Side-chain replacements in a minibinder against a schistosome NADH dehydrogenase subunit

The target is NADH dehydrogenase [ubiquinone] 1 alpha subcomplex subunit 2 from Schistosomatidae: MAKFGAKVRELRFLVAHTAPSSAGIRDFISRHYLSLKSANPHVKFMIRESEGITPKVFARYEMGKEDYISVANNTADDIISRLKTLDRV

The starting design is a 75-residue minibinder: QEFSVNRPKSKEELERVKDEFFTMLENELYSKGYIPISIRVILKEENGKPYLLFNQKFLDKKGEVKYEQVKVYLN

In silico complex, binder last:
Amino acid sequence: MAKFGAKVRELRFLVAHTAPSSAGIRDFISRHYLSLKSANPHVKFMIRESEGITPKVFARYEMGKEDYISVANNTADDIISRLKTLDRV
Amino acid sequence: QEFSVNRPKSKEELERVKDEFFTMLENELYSKGYIPISIRVILKEENGKPYLLFNQKFLDKKGEVKYEQVKVYLN
């Protein structure tokens, strides 16, 4: 289970309602989201669902700085592995 | 609960309105000590009037799943 450092303030999960490219992130959310939140109580988590979007995970850091990964067509396991790249120490 | 904003004149403006309300709703849930599970936005129409429907799913302080809706009319 990924643990994020104190510099990560927020994770925003962007998810399409039904598009196949978001199937993996929907699966990730259903199976892992609460565990990830439990492991990272200091991090605000938001899930935004909208029609016609490409699935992404944004991280917000101090002073409004952000980074993201695109997770289109990733599996839930891919997403677990790639979330670590958003950590800042 | 209902809001009204000026009609977006472009796709970009519409996405900005969505982002503003997502942020407002997320902040409000966290300020109450709730944990957002998902917020879903759907573009709908009622009697020829377009609006954004935000369906919120969250955990309250007791850990119970709750649902709330917010409408934002696009005048």

The site centres on the target strand from Lys44 to Ser50, with His17 in a nearby loop. The binder's second strand pairs with the backbone of target Ile47 and Glu49, while its first helix lies against target Lys44, Met46 and Arg48. All structures and changes in binding described here are predicted rather than measured.

Each mutant carries one or more replacements in the binder. It is built from, and compared with, the best design so far, called the incumbent.

Problem 1. Would the Ile37Met/Arg40Gln mutant outcompete the incumbent for the target?

Solution. No, it is predicted to lose badly. In the binder's strand, Ile37 grazes target Tyr33 and Ile47, while Arg40 hydrogen-bonds to target His17 and rests against it and Glu49. The mutant has no reliable bound structure, and the effects of its replacements cannot be separated.

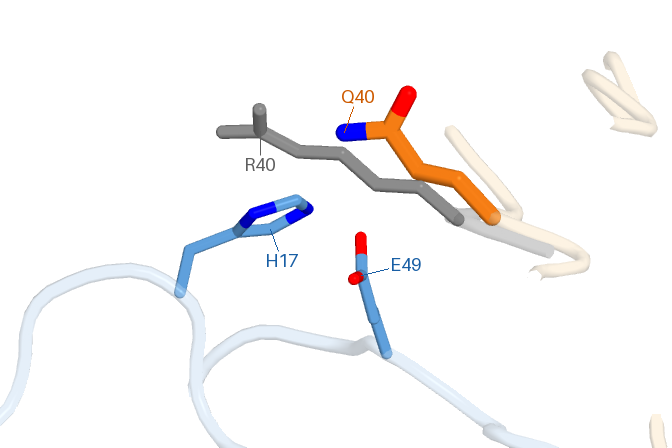
Arg40Gln near target His17 and Glu49, with the old side chain in gray, the new one in orange and target residues in blue. The close-ups each come from a single predicted structure, whose polar contacts are dashed; the description keeps to bonds found in a majority of the models.

Problem 2. Would you expect Thr23Lys/Val41Ser to destabilise the complex?

Solution. Yes, severe destabilisation is predicted, with no clear binding mode left. The binder's helical Thr23 hydrogen-bonds to target Arg48, and its strand residue Val41 touches target Ser50 while making backbone hydrogen bonds to His17 and Glu49. Lysine may repel the arginine, serine may loosen the strand, or both.

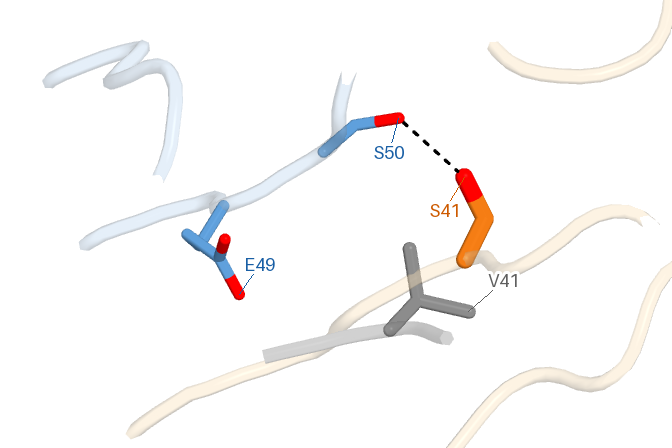
Val41Ser beside target Glu49 and Ser50.

Problem 3. Is the Glu26Arg mutant likely to gain or lose affinity?

Solution. It is expected to lose a great deal. Glu26, on the binder's helix, lies against target Met46 and forms a salt bridge with Arg48. The mutant cannot be placed with confidence, probably because reversing the charge turns that attraction into repulsion.

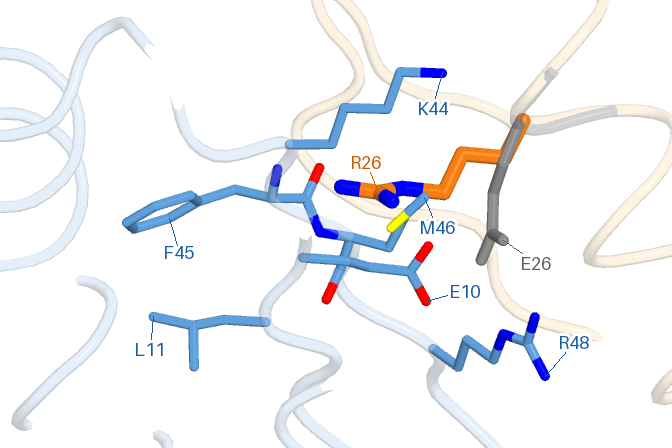
Glu26Arg laid onto the incumbent's pose, with target Glu10, Leu11, Lys44, Phe45, Met46 and Arg48.

Problem 4. Should the Phe22Leu/Tyr30Met mutant be considered a downgrade from the incumbent?

Solution. Yes, a steep predicted downgrade. On the binder's helix, Phe22 presses against target Arg48, while Tyr30 leans on target Lys44 and hydrogen-bonds to the Phe45 backbone. Both rings disappear together and no trustworthy complex emerges, so neither replacement can be singled out.

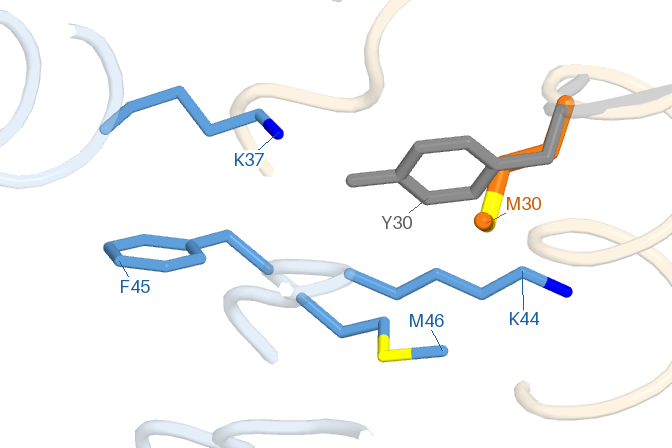
Tyr30Met superimposed on the incumbent's pose, with target Lys37, Lys44, Phe45 and Met46.

Problem 5. Does Tyr30Phe/Ile37Phe affect how the binder binds the target?

Solution. It seems to: predicted binding weakens sharply, and the binder's position becomes uncertain. Phenylalanine at 30 lacks the hydroxyl that reaches the backbone of target Phe45. At 37 it puts a bulky ring where isoleucine only brushes target Tyr33 and Ile47. Either change could be responsible.

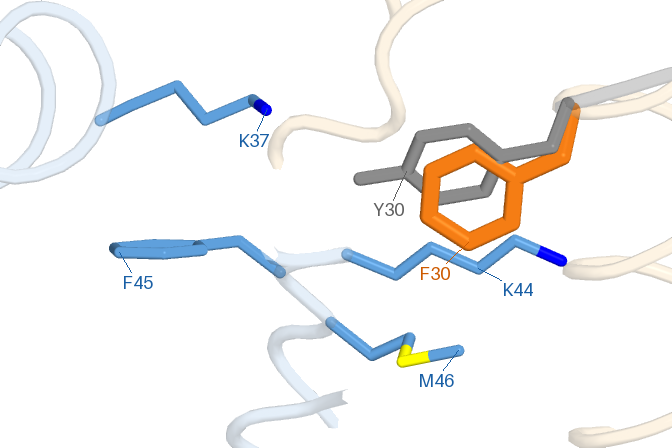
Tyr30Phe laid onto the incumbent's pose, with target Lys37, Lys44, Phe45 and Met46.

Problem 6. Does Ile37Val/Arg40Leu give the target a stronger partner than the incumbent?

Solution. No, the prediction is a weaker one. Binder Val37 still skims target Ile47 but no longer Tyr33, and Leu40 keeps none of arginine's hold on target His17 and Glu49. Losing that long polar side chain is a plausible cause, though it is not tested alone.

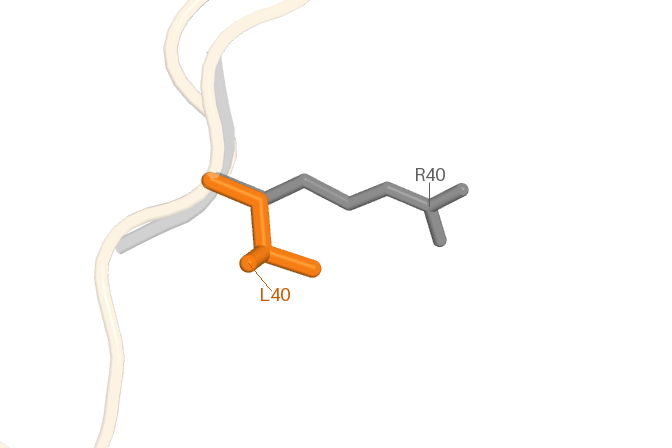
Arg40Leu with the incumbent laid onto the new pose and no target residue close enough to draw.

Problem 7. Would the Ile37Met mutant outcompete the incumbent?

Solution. No, it is expected to lose by a wide margin. Even without Arg40Gln, this replacement leaves no dependable complex. The faint contacts of binder Ile37 with target Tyr33 and Ile47 do not explain so large an effect. Perhaps isoleucine's branch next to the backbone steadies the strand in a way flexible methionine cannot.

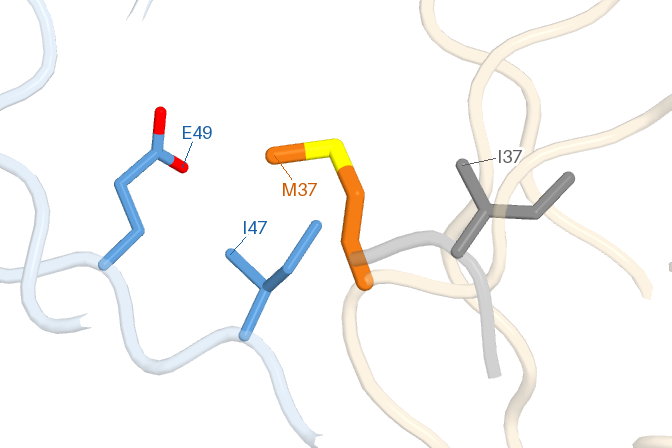
Ile37Met near target Ile47 and Glu49.

Problem 8. Would you expect Tyr30Met to destabilise the complex?

Solution. No, the modelled complex is stabilised, and this mutant becomes the incumbent. Binder residue 30 trades its contacts with target Lys44 and Phe45 for packing against Met46, a greasy surface that plausibly suits a flexible nonpolar chain. Binder Ile37 also gains a backbone hydrogen bond with target Ile47, while binder Asp19 loses its salt bridge to Arg48. The result in Problem 4 now points toward Phe22Leu, alone or in combination.

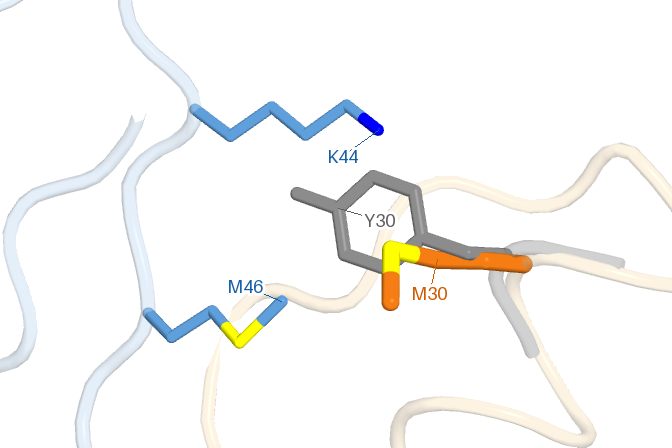
Tyr30Met with the previous binder laid onto the new pose, beside target Lys44 and Met46.

Problem 9. Is the Glu26Lys/Ser38Asn mutant likely to gain or lose affinity?

Solution. A heavy loss is predicted, with no settled binding mode. Binder Glu26 pairs with target Arg48, and the strand residue Ser38 sits against target Ile47. A positive charge at 26 probably repels the arginine, as inferred for Glu26Arg, although polar asparagine beside Ile47 may contribute.

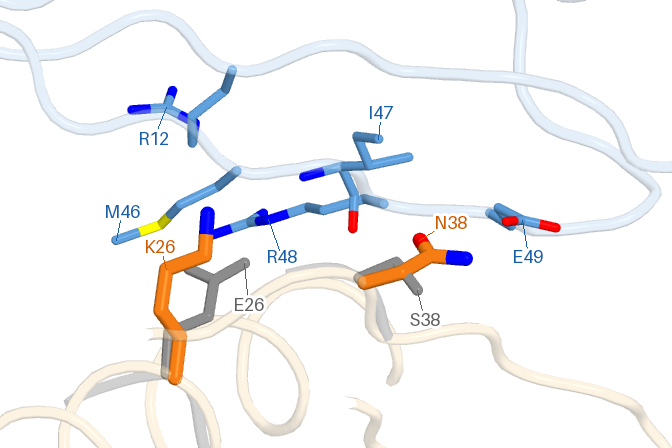
Glu26Lys/Ser38Asn laid onto the incumbent's pose, with target Arg12, Met46, Ile47, Arg48 and Glu49.

Problem 10. Should the Val41His mutant count as a downgrade?

Solution. Yes, a major one by prediction. Binder Val41 pairs its backbone with target Glu49 and nestles against Ser50, whereas the mutant finds no convincing fit. Compact valine favors strand geometry, which the larger, more polar histidine may disturb.

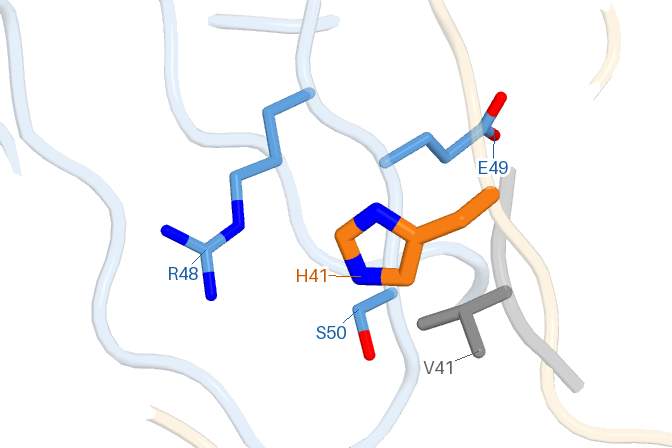
Val41His beside target Arg48, Glu49 and Ser50.

Problem 11. Does Phe22Tyr affect binding to the target?

Solution. It seems to: computed binding weakens greatly. The ring on the binder's helix still covers target Arg48, and its new hydroxyl even hydrogen-bonds to the backbone of target Glu49. These contacts do not explain the loss, though burying a hydroxyl can cost more than its hydrogen bond repays.

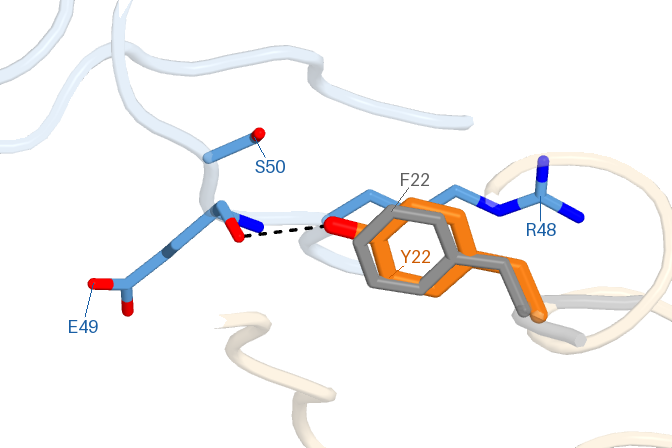
Phe22Tyr beside target Arg48, Glu49 and Ser50.

Problem 12. Does Ile37Val/Ile39Lys give the target a stronger partner?

Solution. No, a far weaker one is predicted, without a well-defined complex. Binder Ile37 pairs with the backbone of target Ile47, and Ile39 with those of Ile47 and Glu49. The new residues could in principle make the same bonds, so the trouble may lie in how their side chains support the strand.

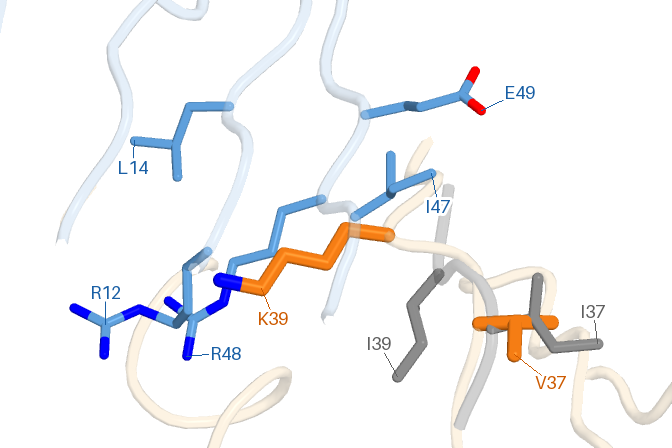
Ile37Val/Ile39Lys superimposed on the incumbent's pose, with target Arg12, Leu14, Ile47, Arg48 and Glu49.

Problem 13. Would the Lys18Gln/Ile39Tyr mutant outcompete the incumbent?

Solution. No, it is predicted to fall far behind. Lys18, on the binder's helix, hydrogen-bonds to target Ser50, and binder Ile39 lies at the middle of the strand pairing. Glutamine might not reach as far, or tyrosine might crowd the strand, but the mutant's placement is too uncertain to tell.

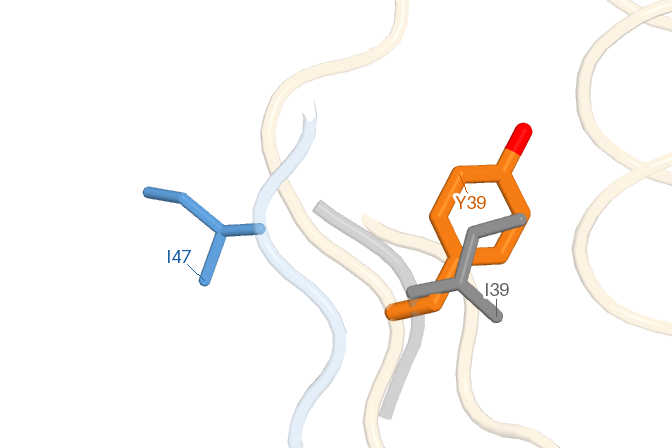
Ile39Tyr near target Ile47.

Problem 14. Would you expect Asn6Pro/Ile42Thr to destabilise the complex?

Solution. No, stabilisation is predicted, and both replacements join Tyr30Met in the incumbent. Binder loop position 6 has no lasting target contact before or after, and strand position 42 gains only a glancing touch on target His17. The contacts explain little; proline may stiffen the loop, or threonine may better suit an exposed position.

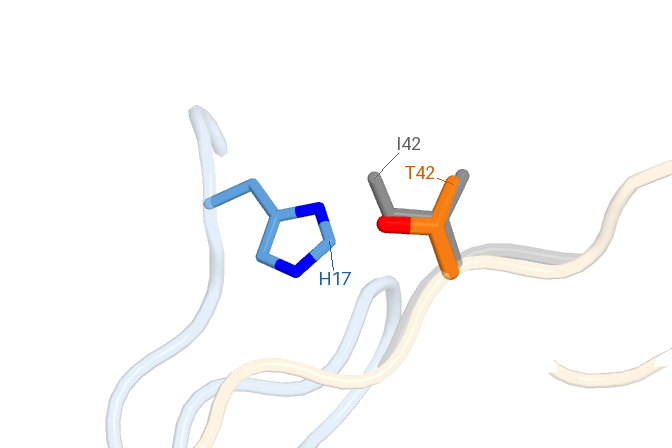
Ile42Thr near target His17.

Problem 15. Is the Ile35Glu/Ser38Ile mutant likely to gain or lose affinity?

Solution. It is expected to gain affinity, and both strand replacements are carried forward. Binder Ile35 has no consistent partner, but Glu35 forms a salt bridge with Lys37 on a target helix. Binder Ile38 meets target Ile47 as serine does, with more nonpolar surface to offer. Either or both may help, despite the loss of a backbone hydrogen bond from binder Val41 to target His17.

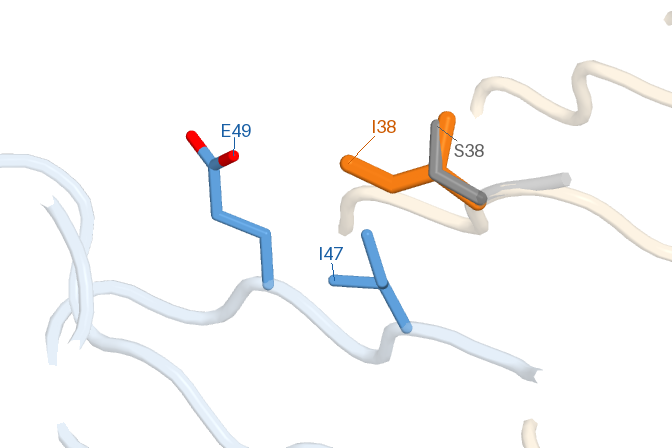
Ser38Ile beside target Ile47 and Glu49.

Problem 16. Should the Ile39Tyr/Val41Tyr mutant be considered a downgrade?

Solution. Yes, the computed drop is large. Binder Ile39 and Val41 hold the backbone pairing along target Ile47 and Glu49, and with tyrosines there no credible bound arrangement appears. The rings may be too bulky, though neither is tested alone.

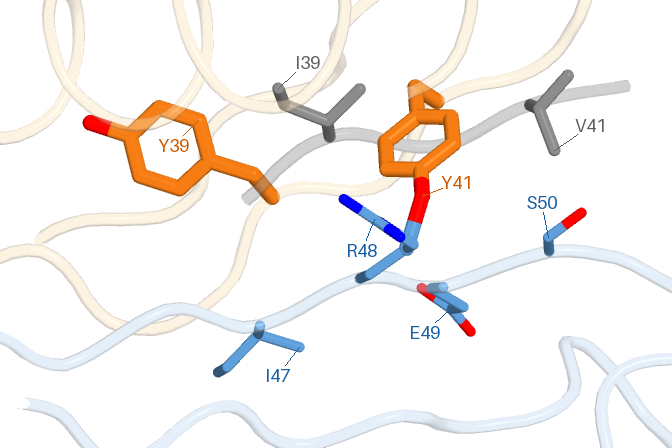
Ile39Tyr/Val41Tyr beside target Ile47, Arg48, Glu49 and Ser50.

Problem 17. Does Glu35Phe affect how the binder binds?

Solution. It seems to: predicted binding weakens, so the incumbent stays. Binder Phe35 gives up the salt bridge to target Lys37 and finds no other steady partner, while binder Met30 slips off target Met46. This suggests that the negative charge at 35 is useful in itself.

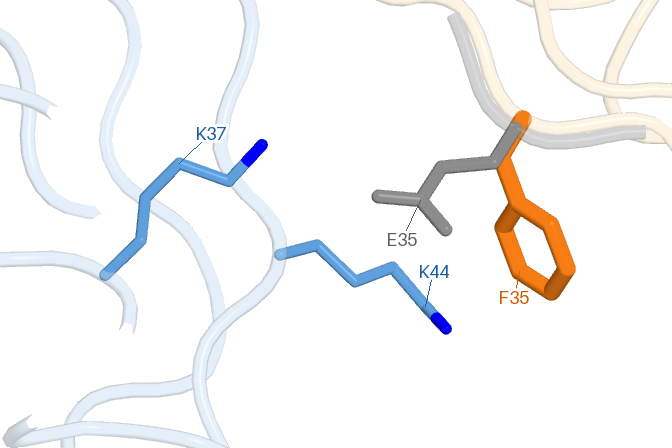
Glu35Phe near target Lys37 and Lys44.

The best design overall carries Asn6Pro/Tyr30Met/Ile35Glu/Ser38Ile/Ile42Thr and is predicted to bind far better than the start, with a confidently modelled interface: QEFSVPRPKSKEELERVKDEFFTMLENELMSKGYEPIIIRVTLKEENGKPYLLFNQKFLDKKGEVKYEQVKVYLN

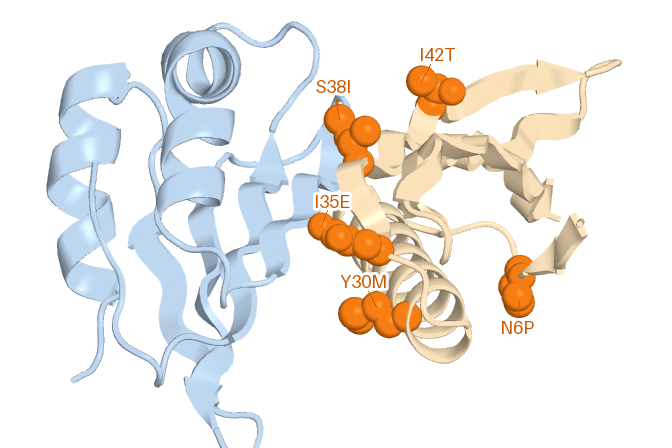
The final complex, with the target in pale blue, the binder in pale orange and side chains that differ from the start as orange spheres.

Against this target, the predictions favor a binder strand whose positions 37, 39 and 41 pair with the backbone of target Ile47 and Glu49. Isoleucine, isoleucine and valine, all nonpolar and branched next to the backbone, fare best there among the residues tried. On the same strand, the favored design has an acid at 35 for target Lys37, a nonpolar side chain at 38 for target Ile47, and arginine at 40, which in the final model lies against target His17 and forms a salt bridge with Glu49. The evidence for 38, 39 and 40 comes only from paired replacements, as does that for binder Pro6 and Thr42.

On the binder's helix, the predictions favor surrounding target Arg48 with the ring of Phe22, the hydroxyl of Thr23 and the negative charges of Glu26 and Asp19, whose salt bridge is present again in the final model. Methionine at 30 suits target Met46, and binder Lys18 reaches target Ser50.

The predictions argue against a positive charge at binder position 26, tyrosine at 22, phenylalanine at 35, methionine at 37 and histidine at 41. Less directly, they also argue against bulky or charged side chains at 39 and against giving up the arginine at 40.